# Variants of a nanobody against a Mesorhizobium AbiEii toxin

The target was the nucleotidyl transferase AbiEii toxin of a type IV toxin-antitoxin system from Mesorhizobium.

Target sequence: MTTIEATRTFWDKVVVAHGLRRWYERRGELRQEGQRVSRHYYDLHCLLGSETGKAALGDLDLGADCVRHARMFFDRPDYDLASAVPGSFAIAPAPKMVDALTRDYANTAAMIFGTPPSFDDILESARQIEQDINTHS

Starting nanobody, numbered sequentially rather than by an antibody scheme: EVQLVESGGGLVQPGGSLTLSCAASGSDFSRLPLAWYRQAPGKKRELVAGINTKGGTLYMDSVKGRFTISRDNAKNSVYLQMNSLRAEDTAVYYCAASSKDVLMWVYWGQGTLVTVSS

Folding the sequences together gives this model.
């Protein structure tokens, strides 16, 4: 179902953001693996602006299932997916990550038709998601 | 660079069986998780089955007991045995692999069509 697929995509991106943040905390460097990593934060921003993304934000059981799948297939110690639970999700980039993500976003923004969202708005969306998920526990 | 090539799709009657194969090149896939996804016309791509590097498996509910995922690390291949096929299983089936140290499926095959019809 389209609504279920979009809500799961939202949570998959939440898990990616958590893993990137924890990786940075442990390694001191942005996890760069082929793709523009800022794209994941852009995707979260766009999804949060949709009705299905807003609905997904309230579905913590789906979030837990997405974490379980990620731990089965993609688990690495530095992603700290064990801490990907309400109360300890780390979605917003750490302050030192922001400069690297901003530079990465300049390249991502060049590929967006129309007016791309500001990276400040993207960061605010990440902060809002983190606050909402962690304060519902 | 990693390439995935699916094969084994075709036309089959309801209740029939097919085995899908996915051959991988360019990397040691024994260290990567592998999966089968499918996409029916007008629908989003969905996970059918996955297998991790230790042999643990996950299936969507509608295929449990009918489909079996397996891997042959010596041949860099993943398989999907599909039994008791139904019309609703009609879709393009895609092989997927992760890359080392990423939280998502990175490599995708071009797909093989499975049609279940009388």
């Amino acid at each position: 179902m389209t609504t279920i697929e979009a809500t799961r995509t939202f949570w998959d991106k939440v898990v990616v953001a958590h893993g990137l943040r924890r990786w940075y905390e442990r390694r001191g460097e942005l996890r760069q693996e082929g793709q523009r990593v800022s794209r994941h934060y852009y995707d979260l921003h766009c999804l949060l602006g949709s009705e299905t993304g807003k609905a997904a934000l309230g579905d913590l059981d789906l979030g837990a299932d997405c974490v379980r799948h990620a731990r089965m297939f993609f688990d690495r110690p530095d992603y700290d997916l064990a801490s990907a639970v309400p109360g300890s999700f780390a979605i917003a980039p750490a302050p030192k990550m922001v400069d690297a993500l901003t530079r990465d976003y300049a390249n991502t923004a060049a590929m967006i038709f129309g007016t791309p969202p500001s990276f400040d708005d993207i960061l605010e969306s990440a902060r809002q998601i983190e606050q909402d998920i962690n304060t519902h526990s | 660079e990693v390439q995935l090539v699916e094969s084994g799709g075709g036309l089959v009657q309801p209740g029939g069986s097919l085995t899908l194969s996915c051959a991988a090149s360019g990397s040691d896939f024994s260290r990567l998780p592998l999966a089968w996804y499918r996409q029916a016309p007008g629908k989003k791509r969905e996970l059918v089955a996955g297998i991790n590097t230790k042999g643990g498996t996950l299936y969507m509910d509608s295929v449990k007991g009918r489909f079996t995922i397996s891997r042959d690390n010596a041949k860099n291949s993943v398989y999907l045995q599909m039994n008791s096929l139904r019309a609703e299983d009609t879709a393009v089936y895609y092989c997927a692999a992760s890359s080392k140290d990423v939280l998502m499926w990175v490599y995708w095959g071009q797909g093989t069509l499975v049609t279940v019809s009388s």

The structures and binding outcomes described here were all computed, and no measurement stands behind them.

Step 1. Leu103 in the binder's CDR3 was changed to Met. The leucine had rested against a hydrophobic group of target residues, Val16, Phe74 and Tyr79. With Met103 present, the binder's hold on the target was predicted to stay about the same, and the starting design was kept. Methionine touched the same three residues and also reached the target's Val15. The two side chains are similar in volume and both nonpolar, so they probably did much the same job.

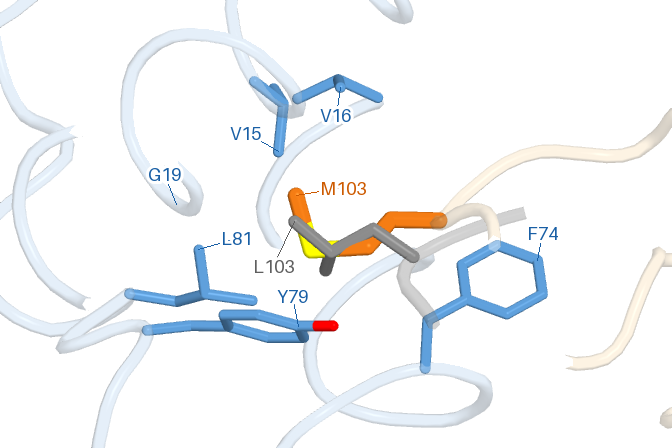
Leu103 to Met, with the old side chain in gray, the new one in orange, and target residues including Val15, Val16, Phe74 and Tyr79 in blue. Only one of the repeated predictions is pictured each time, with dashes for its possible hydrogen bonds; the text goes by what most predictions agree on, which may be fewer bonds.

Step 2. Trp105 in CDR3, which lay against the target's Phe73 and Phe74, was changed to Leu. This variant was predicted to bind less tightly than the best design so far and was set aside. It could not be placed reliably on the target, so there were no new contacts to inspect. A likely explanation is that leucine, though hydrophobic, cannot cover two neighbouring phenyl rings as the broad indole can.

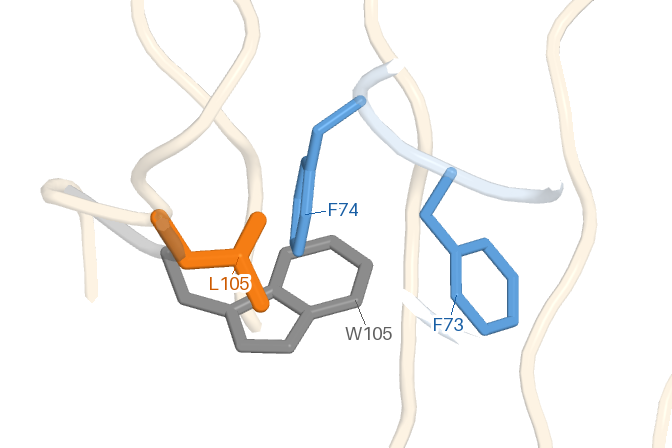
Trp105 to Leu, overlaid on the earlier design's pose beside target Phe73 and Phe74.

Step 3. Two CDR3 changes came together, Ser99 to Phe and Leu103 to Gly. Ser99 had no consistent partner on the target, while Leu103 touched the target's Val16, Phe74 and Tyr79. Compared with the best design so far, the pair gave looser predicted binding and was dropped. The modelled binding position was uncertain. Glycine would have left the leucine's hydrophobic site empty and made the loop more flexible, but the new ring at 99 may have contributed too.

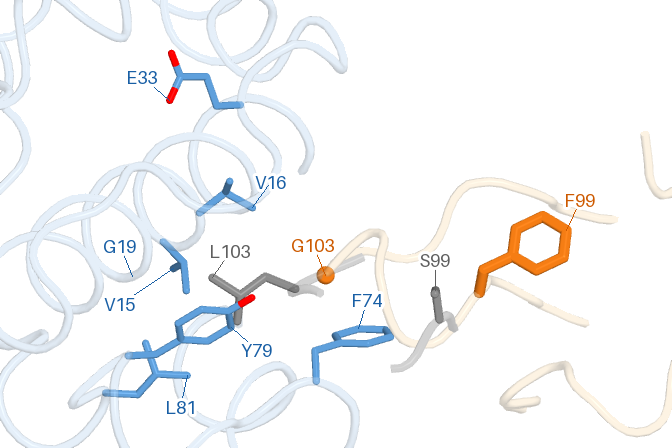
Ser99 to Phe and Leu103 to Gly, with target residues including Val16, Glu33, Phe74 and Tyr79.

Step 4. Pro33 in CDR1 was changed to Ala, and Met104 in CDR3 to Glu. The proline had sat against the target's Phe73 and Phe74, whereas the methionine only grazed its His40 and Phe74. The binder with both changes was a stronger predicted hit and became the best design so far. Ala33 kept the contact with Phe73, and Glu104 formed a salt bridge with the target's Arg39. The nanobody also shifted, and its Asn52 gained a hydrogen bond to the backbone of the target's Met72. Trading a poorly engaged nonpolar side chain for a charge pair plausibly helped, although the alanine may have allowed the shift, and neither change was tested alone.

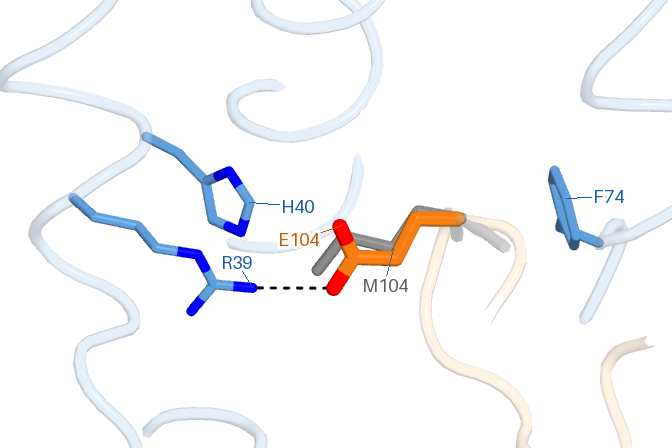
Met104 to Glu, with target Arg39, His40 and Phe74.

Step 5. In CDR3, Ser98 was changed to Val and Val102 to Ile. The serine had contacted the target's Phe74, and the valine had lightly brushed its Gln32, Phe74 and Tyr79. Together the changes were predicted to impair binding severely, and they were not kept. No dependable model of the complex emerged. Both added only a little bulk, which suggests that space was tight at one of the sites. A branched side chain at 98, directly against Phe74, seemed the likelier source of crowding.

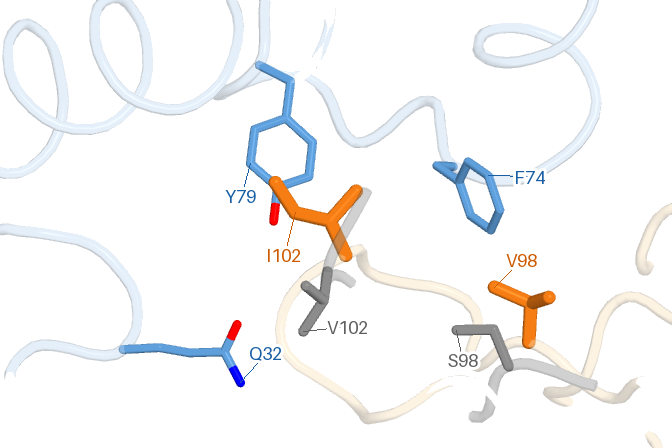
Ser98 to Val and Val102 to Ile, overlaid on the earlier design's pose with target Gln32, Phe74 and Tyr79.

Step 6. Ser98 to Met was combined with Asp101 to Thr, also in CDR3. Ser98 lay against the target's Phe74. Asp101 made salt bridges with the target's Arg31 and Arg76, leaned on the latter, and had a backbone hydrogen bond to its Tyr79. The predicted outcome was a large loss of affinity, so the step 4 design stood. The variant had no well-defined position on the target. Threonine cannot offset the charge of two arginines, and methionine may have crowded Phe74, so either change could have been responsible.

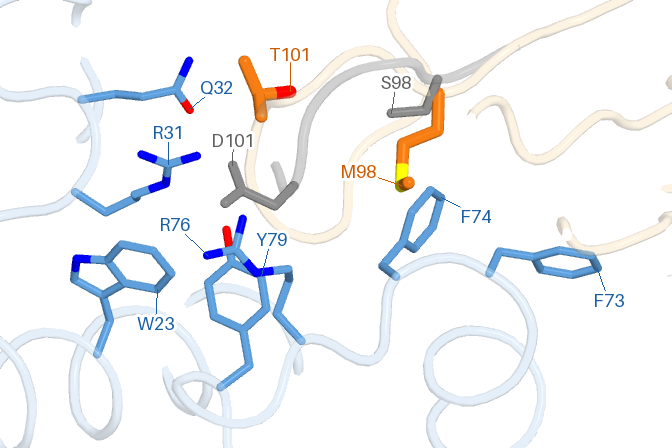
Ser98 to Met and Asp101 to Thr, overlaid on the earlier design's pose with target residues including Arg31, Phe74, Arg76 and Tyr79.

Step 7. Ser98, still against the target's Phe74, was changed to Gly on its own. With Gly98 in place, the binder's hold was predicted to tighten, and this became the best design so far. Glycine itself hardly touched Phe74, but contacts changed around it. The binder's Lys100 now met Phe74 and made a backbone hydrogen bond to the target's Tyr79, and the binder's Asn52 settled against the target's Phe73. Leu103 gave up contacts with the target's Gly19 and Leu81. Removing the side chain probably provided room, or backbone freedom, for neighbouring residues to close around the two phenylalanines.

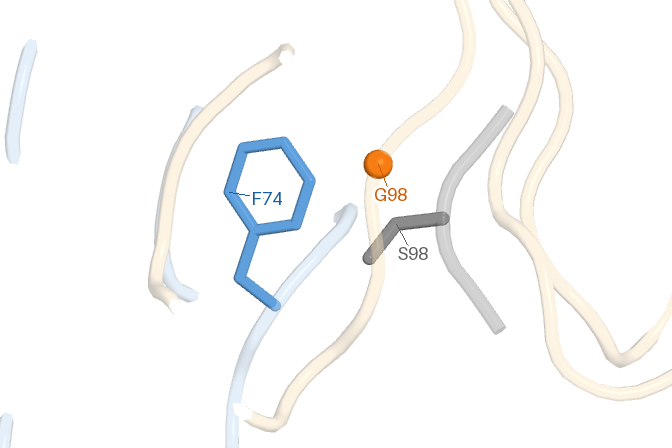
Ser98 to Gly, beside target Phe74.

Step 8. Thr57 in CDR2 was changed to Asp, and Gly98 to Trp. Both old residues had made only glancing contacts, with the target's Met72 and Phe74 respectively. The modelled complex was far weaker than that of the best design so far, and both changes were discarded. Its geometry was too uncertain to interpret. Tryptophan probably did not fit where even removing a serine had helped, though a charge beside the nonpolar Met72 may have added to the cost.

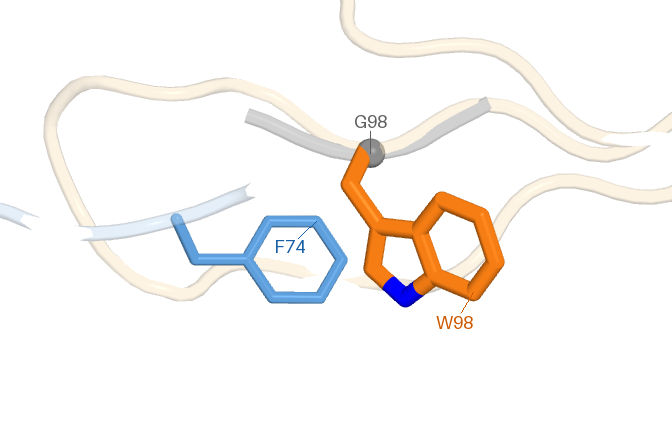
Gly98 to Trp, overlaid on the earlier design's pose beside target Phe74.

Step 9. Asp101 was changed to Tyr and Glu104 to Ile. Asp101 had salt bridges to the target's Arg31 and Arg76 and backbone hydrogen bonds to its Arg31 and Tyr79, while Glu104 by now paired with both Lys13 and Arg39 of the target. Set against the best design so far, the changes produced much looser predicted binding and were rejected. Tyr101 lay against the target's Arg31 and Glu33, and Ile104 only skimmed its Asp12, Lys13, Val16 and Phe74. The binder's Lys44, Leu58 and Val102 also lost contacts with the target's Thr2, His69 and Gln32 respectively. Uncharged side chains apparently could not make up for the salt bridges at these basic patches.

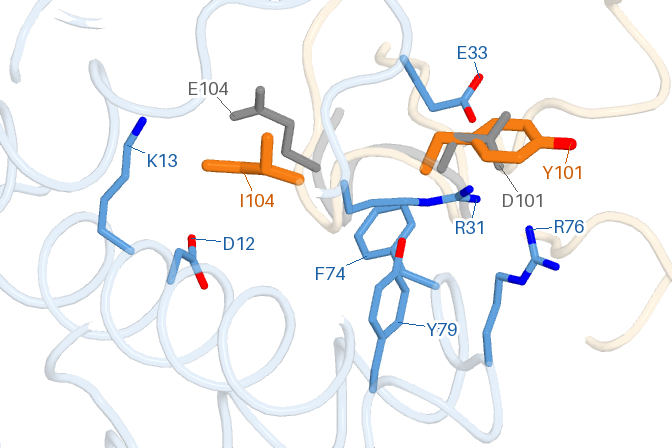
Asp101 to Tyr and Glu104 to Ile, with target residues including Lys13, Arg31, Glu33 and Arg76.

Step 10. Lys100 in CDR3 was changed to Pro. The lysine had lain along the target's Phe74 and Arg76, with a backbone hydrogen bond to its Tyr79. The binder with Pro100 was predicted to be a comparable hit to the best design so far, so lysine stayed. Proline preserved all those interactions, although the framework's Lys44 lost touch with the target's Thr2. Position 100 therefore seemed to work through its backbone and aliphatic carbons, with little need for a positive charge.

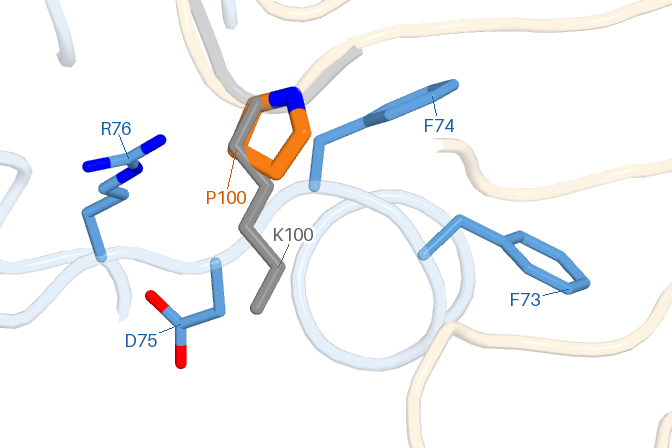
Lys100 to Pro, with target Phe73, Phe74, Asp75 and Arg76.

Step 11. Ala33 in CDR1, which touched the target's Phe73, was changed to Tyr. This single change was predicted to impair binding greatly, and alanine was retained. No convincing bound arrangement was found. An aromatic ring can be a good partner for phenylalanine, but it needs space, and a site that accepted the compact proline and alanine probably had too little for tyrosine.

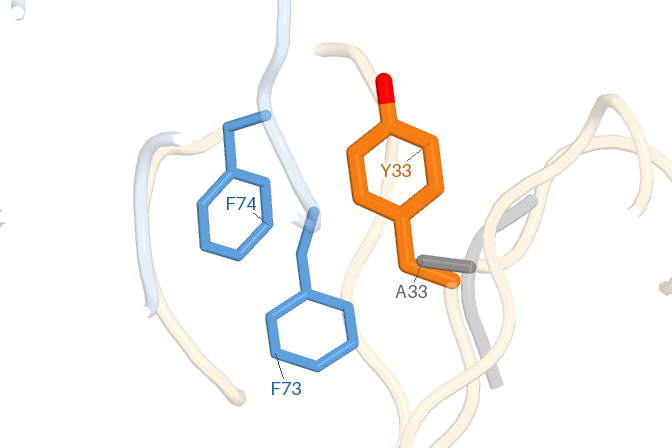
Ala33 to Tyr, with target Phe73 and Phe74.

Step 12. Asp101 to Gly was paired with Leu103 to Ile. The aspartate had bridged the target's Arg31 and Arg76, and the leucine had rested on its Val16, Phe74 and Tyr79. The prediction was a large fall in affinity, and the step 7 design remained the best so far. Ile103 touched the same residues as leucine, and Gly101 kept the backbone hydrogen bonds to Arg31 and Tyr79, but the salt bridges at 101 were gone. The binder's Glu104 also lost its bridge to Arg39, Lys100 left Phe74 and Val102 left Gln32. New contacts from the binder's Ser99 and Val102 to the target's Glu33 did not compensate. The missing carboxylate and a floppier loop were the likeliest causes, though isoleucine's branching could not be excluded.

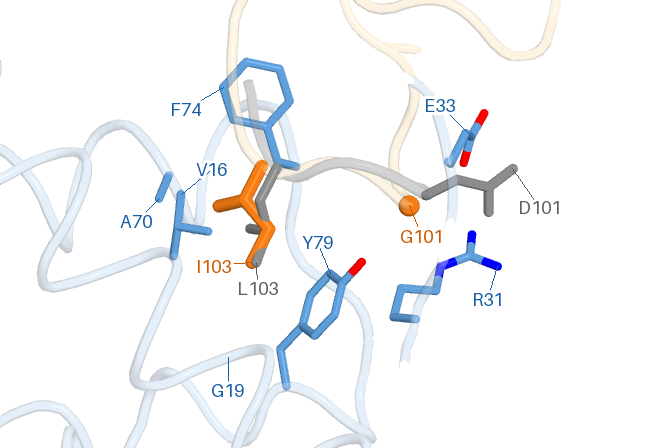
Asp101 to Gly and Leu103 to Ile, with target residues including Val16, Arg31, Glu33, Phe74 and Tyr79.

Step 13. Gly50 in CDR2 was changed to Arg, together with Leu103 to Met. The glycine had scarcely reached the target's Phe73, and the leucine sat on its Val16, Phe74 and Tyr79. With both changes present, the binder's hold was predicted to loosen, and the pair was not carried forward. Arg50 hydrogen-bonded to the target's His69 and lay against Phe73, while Met103 added the target's Val15 and Leu81 to the leucine's partners. The binder's Lys44 lost its contact with the target's Glu5. These contacts, mostly gains, did not explain the result. Since methionine alone had been neutral in step 1, the cost may have come from fitting a large, charged arginine beside Phe73.

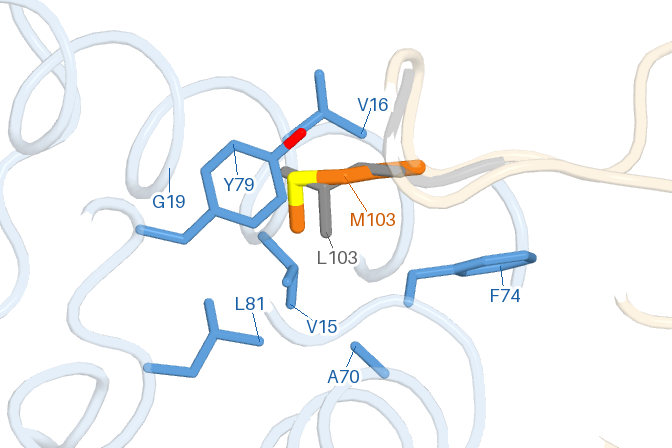
Leu103 to Met, with target residues including Val15, Val16, Phe74, Tyr79 and Leu81.

Step 14. Val102 to Thr was combined with Leu103 to Met. The valine had leaned on the target's Gln32, and the leucine on its Val16, Phe74 and Tyr79. The resulting complex was predicted to be tighter, making this variant the best design so far. Thr102 only brushed Gln32. Met103 kept Val16 and Tyr79 but exchanged Phe74 for Gly19 and Leu20 on a target helix, and the binder's Asp101 lost its backbone hydrogen bond to Tyr79. A polar threonine may have suited the surroundings of Gln32 while the flexible methionine reached along the helix. Methionine had brought no gain in steps 1 and 13, so the benefit could have come from threonine or from the combination in this background.

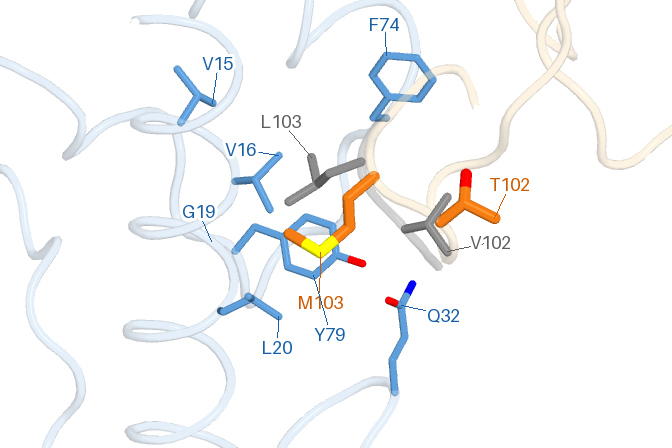
Val102 to Thr and Leu103 to Met, with target residues including Val16, Gly19, Leu20, Gln32 and Tyr79.

Step 15. Gly50 was changed to Tyr and Met103 to Gly. Gly50 had been in marginal contact with the target's Phe73, while Met103 covered its Val16, Gly19, Leu20 and Tyr79. Relative to the best design so far, the pair gave far looser predicted binding and was dropped. The variant could not be positioned with any certainty. It probably emptied a hydrophobic site while crowding Phe73, in line with steps 3 and 13, but the two effects could not be separated.

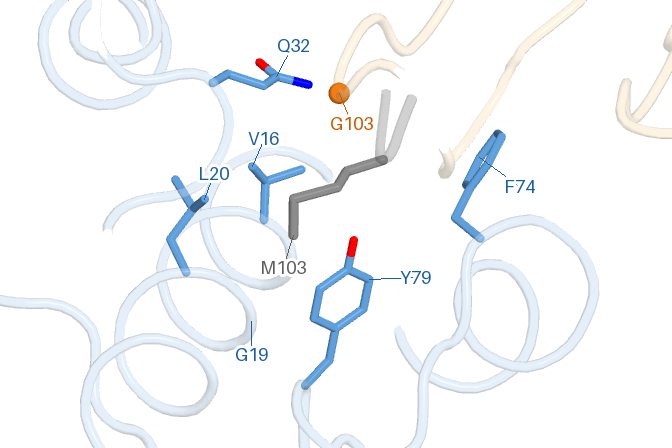
Met103 to Gly, overlaid on the earlier design's pose with target residues including Val16, Gly19, Leu20 and Tyr79.

The best design overall was that of step 14, carrying Pro33 to Ala, Ser98 to Gly, Val102 to Thr, Leu103 to Met and Met104 to Glu. It was predicted to bind far better than the starting nanobody, and its interface was modelled with confidence.

Final sequence: EVQLVESGGGLVQPGGSLTLSCAASGSDFSRLALAWYRQAPGKKRELVAGINTKGGTLYMDSVKGRFTISRDNAKNSVYLQMNSLRAEDTAVYYCAAGSKDTMEWVYWGQGTLVTVSS

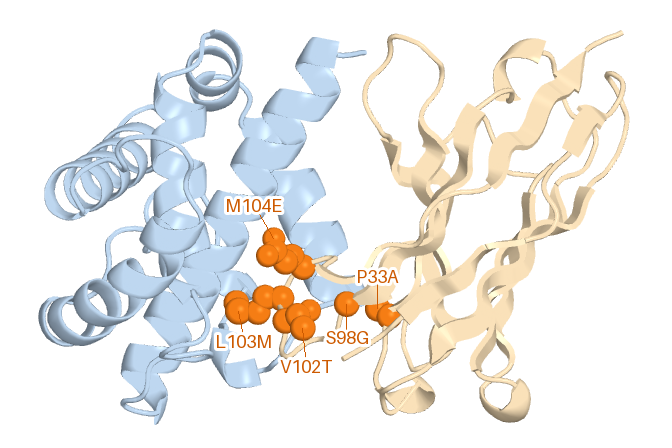
The whole final complex, with the target in pale blue, the binder in pale orange and the side chains that differ from the start as orange spheres.

The predictions favored a binder that fitted closely around the target's Phe73 and Phe74, using Ala33, Asn52, Leu58, Lys100 and Trp105. That fit called for a broad aromatic side chain at 105, a compact one at 33, and glycine at 98 and probably at 50. Position 100 accepted lysine or proline. At 103, a hydrophobic leucine or methionine suited the target's Val16 and Tyr79. The favored designs also matched two basic patches with acids, Asp101 facing the target's Arg31 and Arg76, and Glu104 its Lys13 and Arg39. In the framework, Lys44 and Arg45 added contacts near the target's N-terminus, where the binder's Glu46 remained close to the like-charged Glu5 and was never varied.

The predictions disfavored tyrosine at 33 and leucine at 105, each tested alone. They also went against variants that added bulk at 50 or 98, removed the side chain at 103, or gave up the acids at 101 and 104, although that evidence came from paired changes and was less certain for any single position.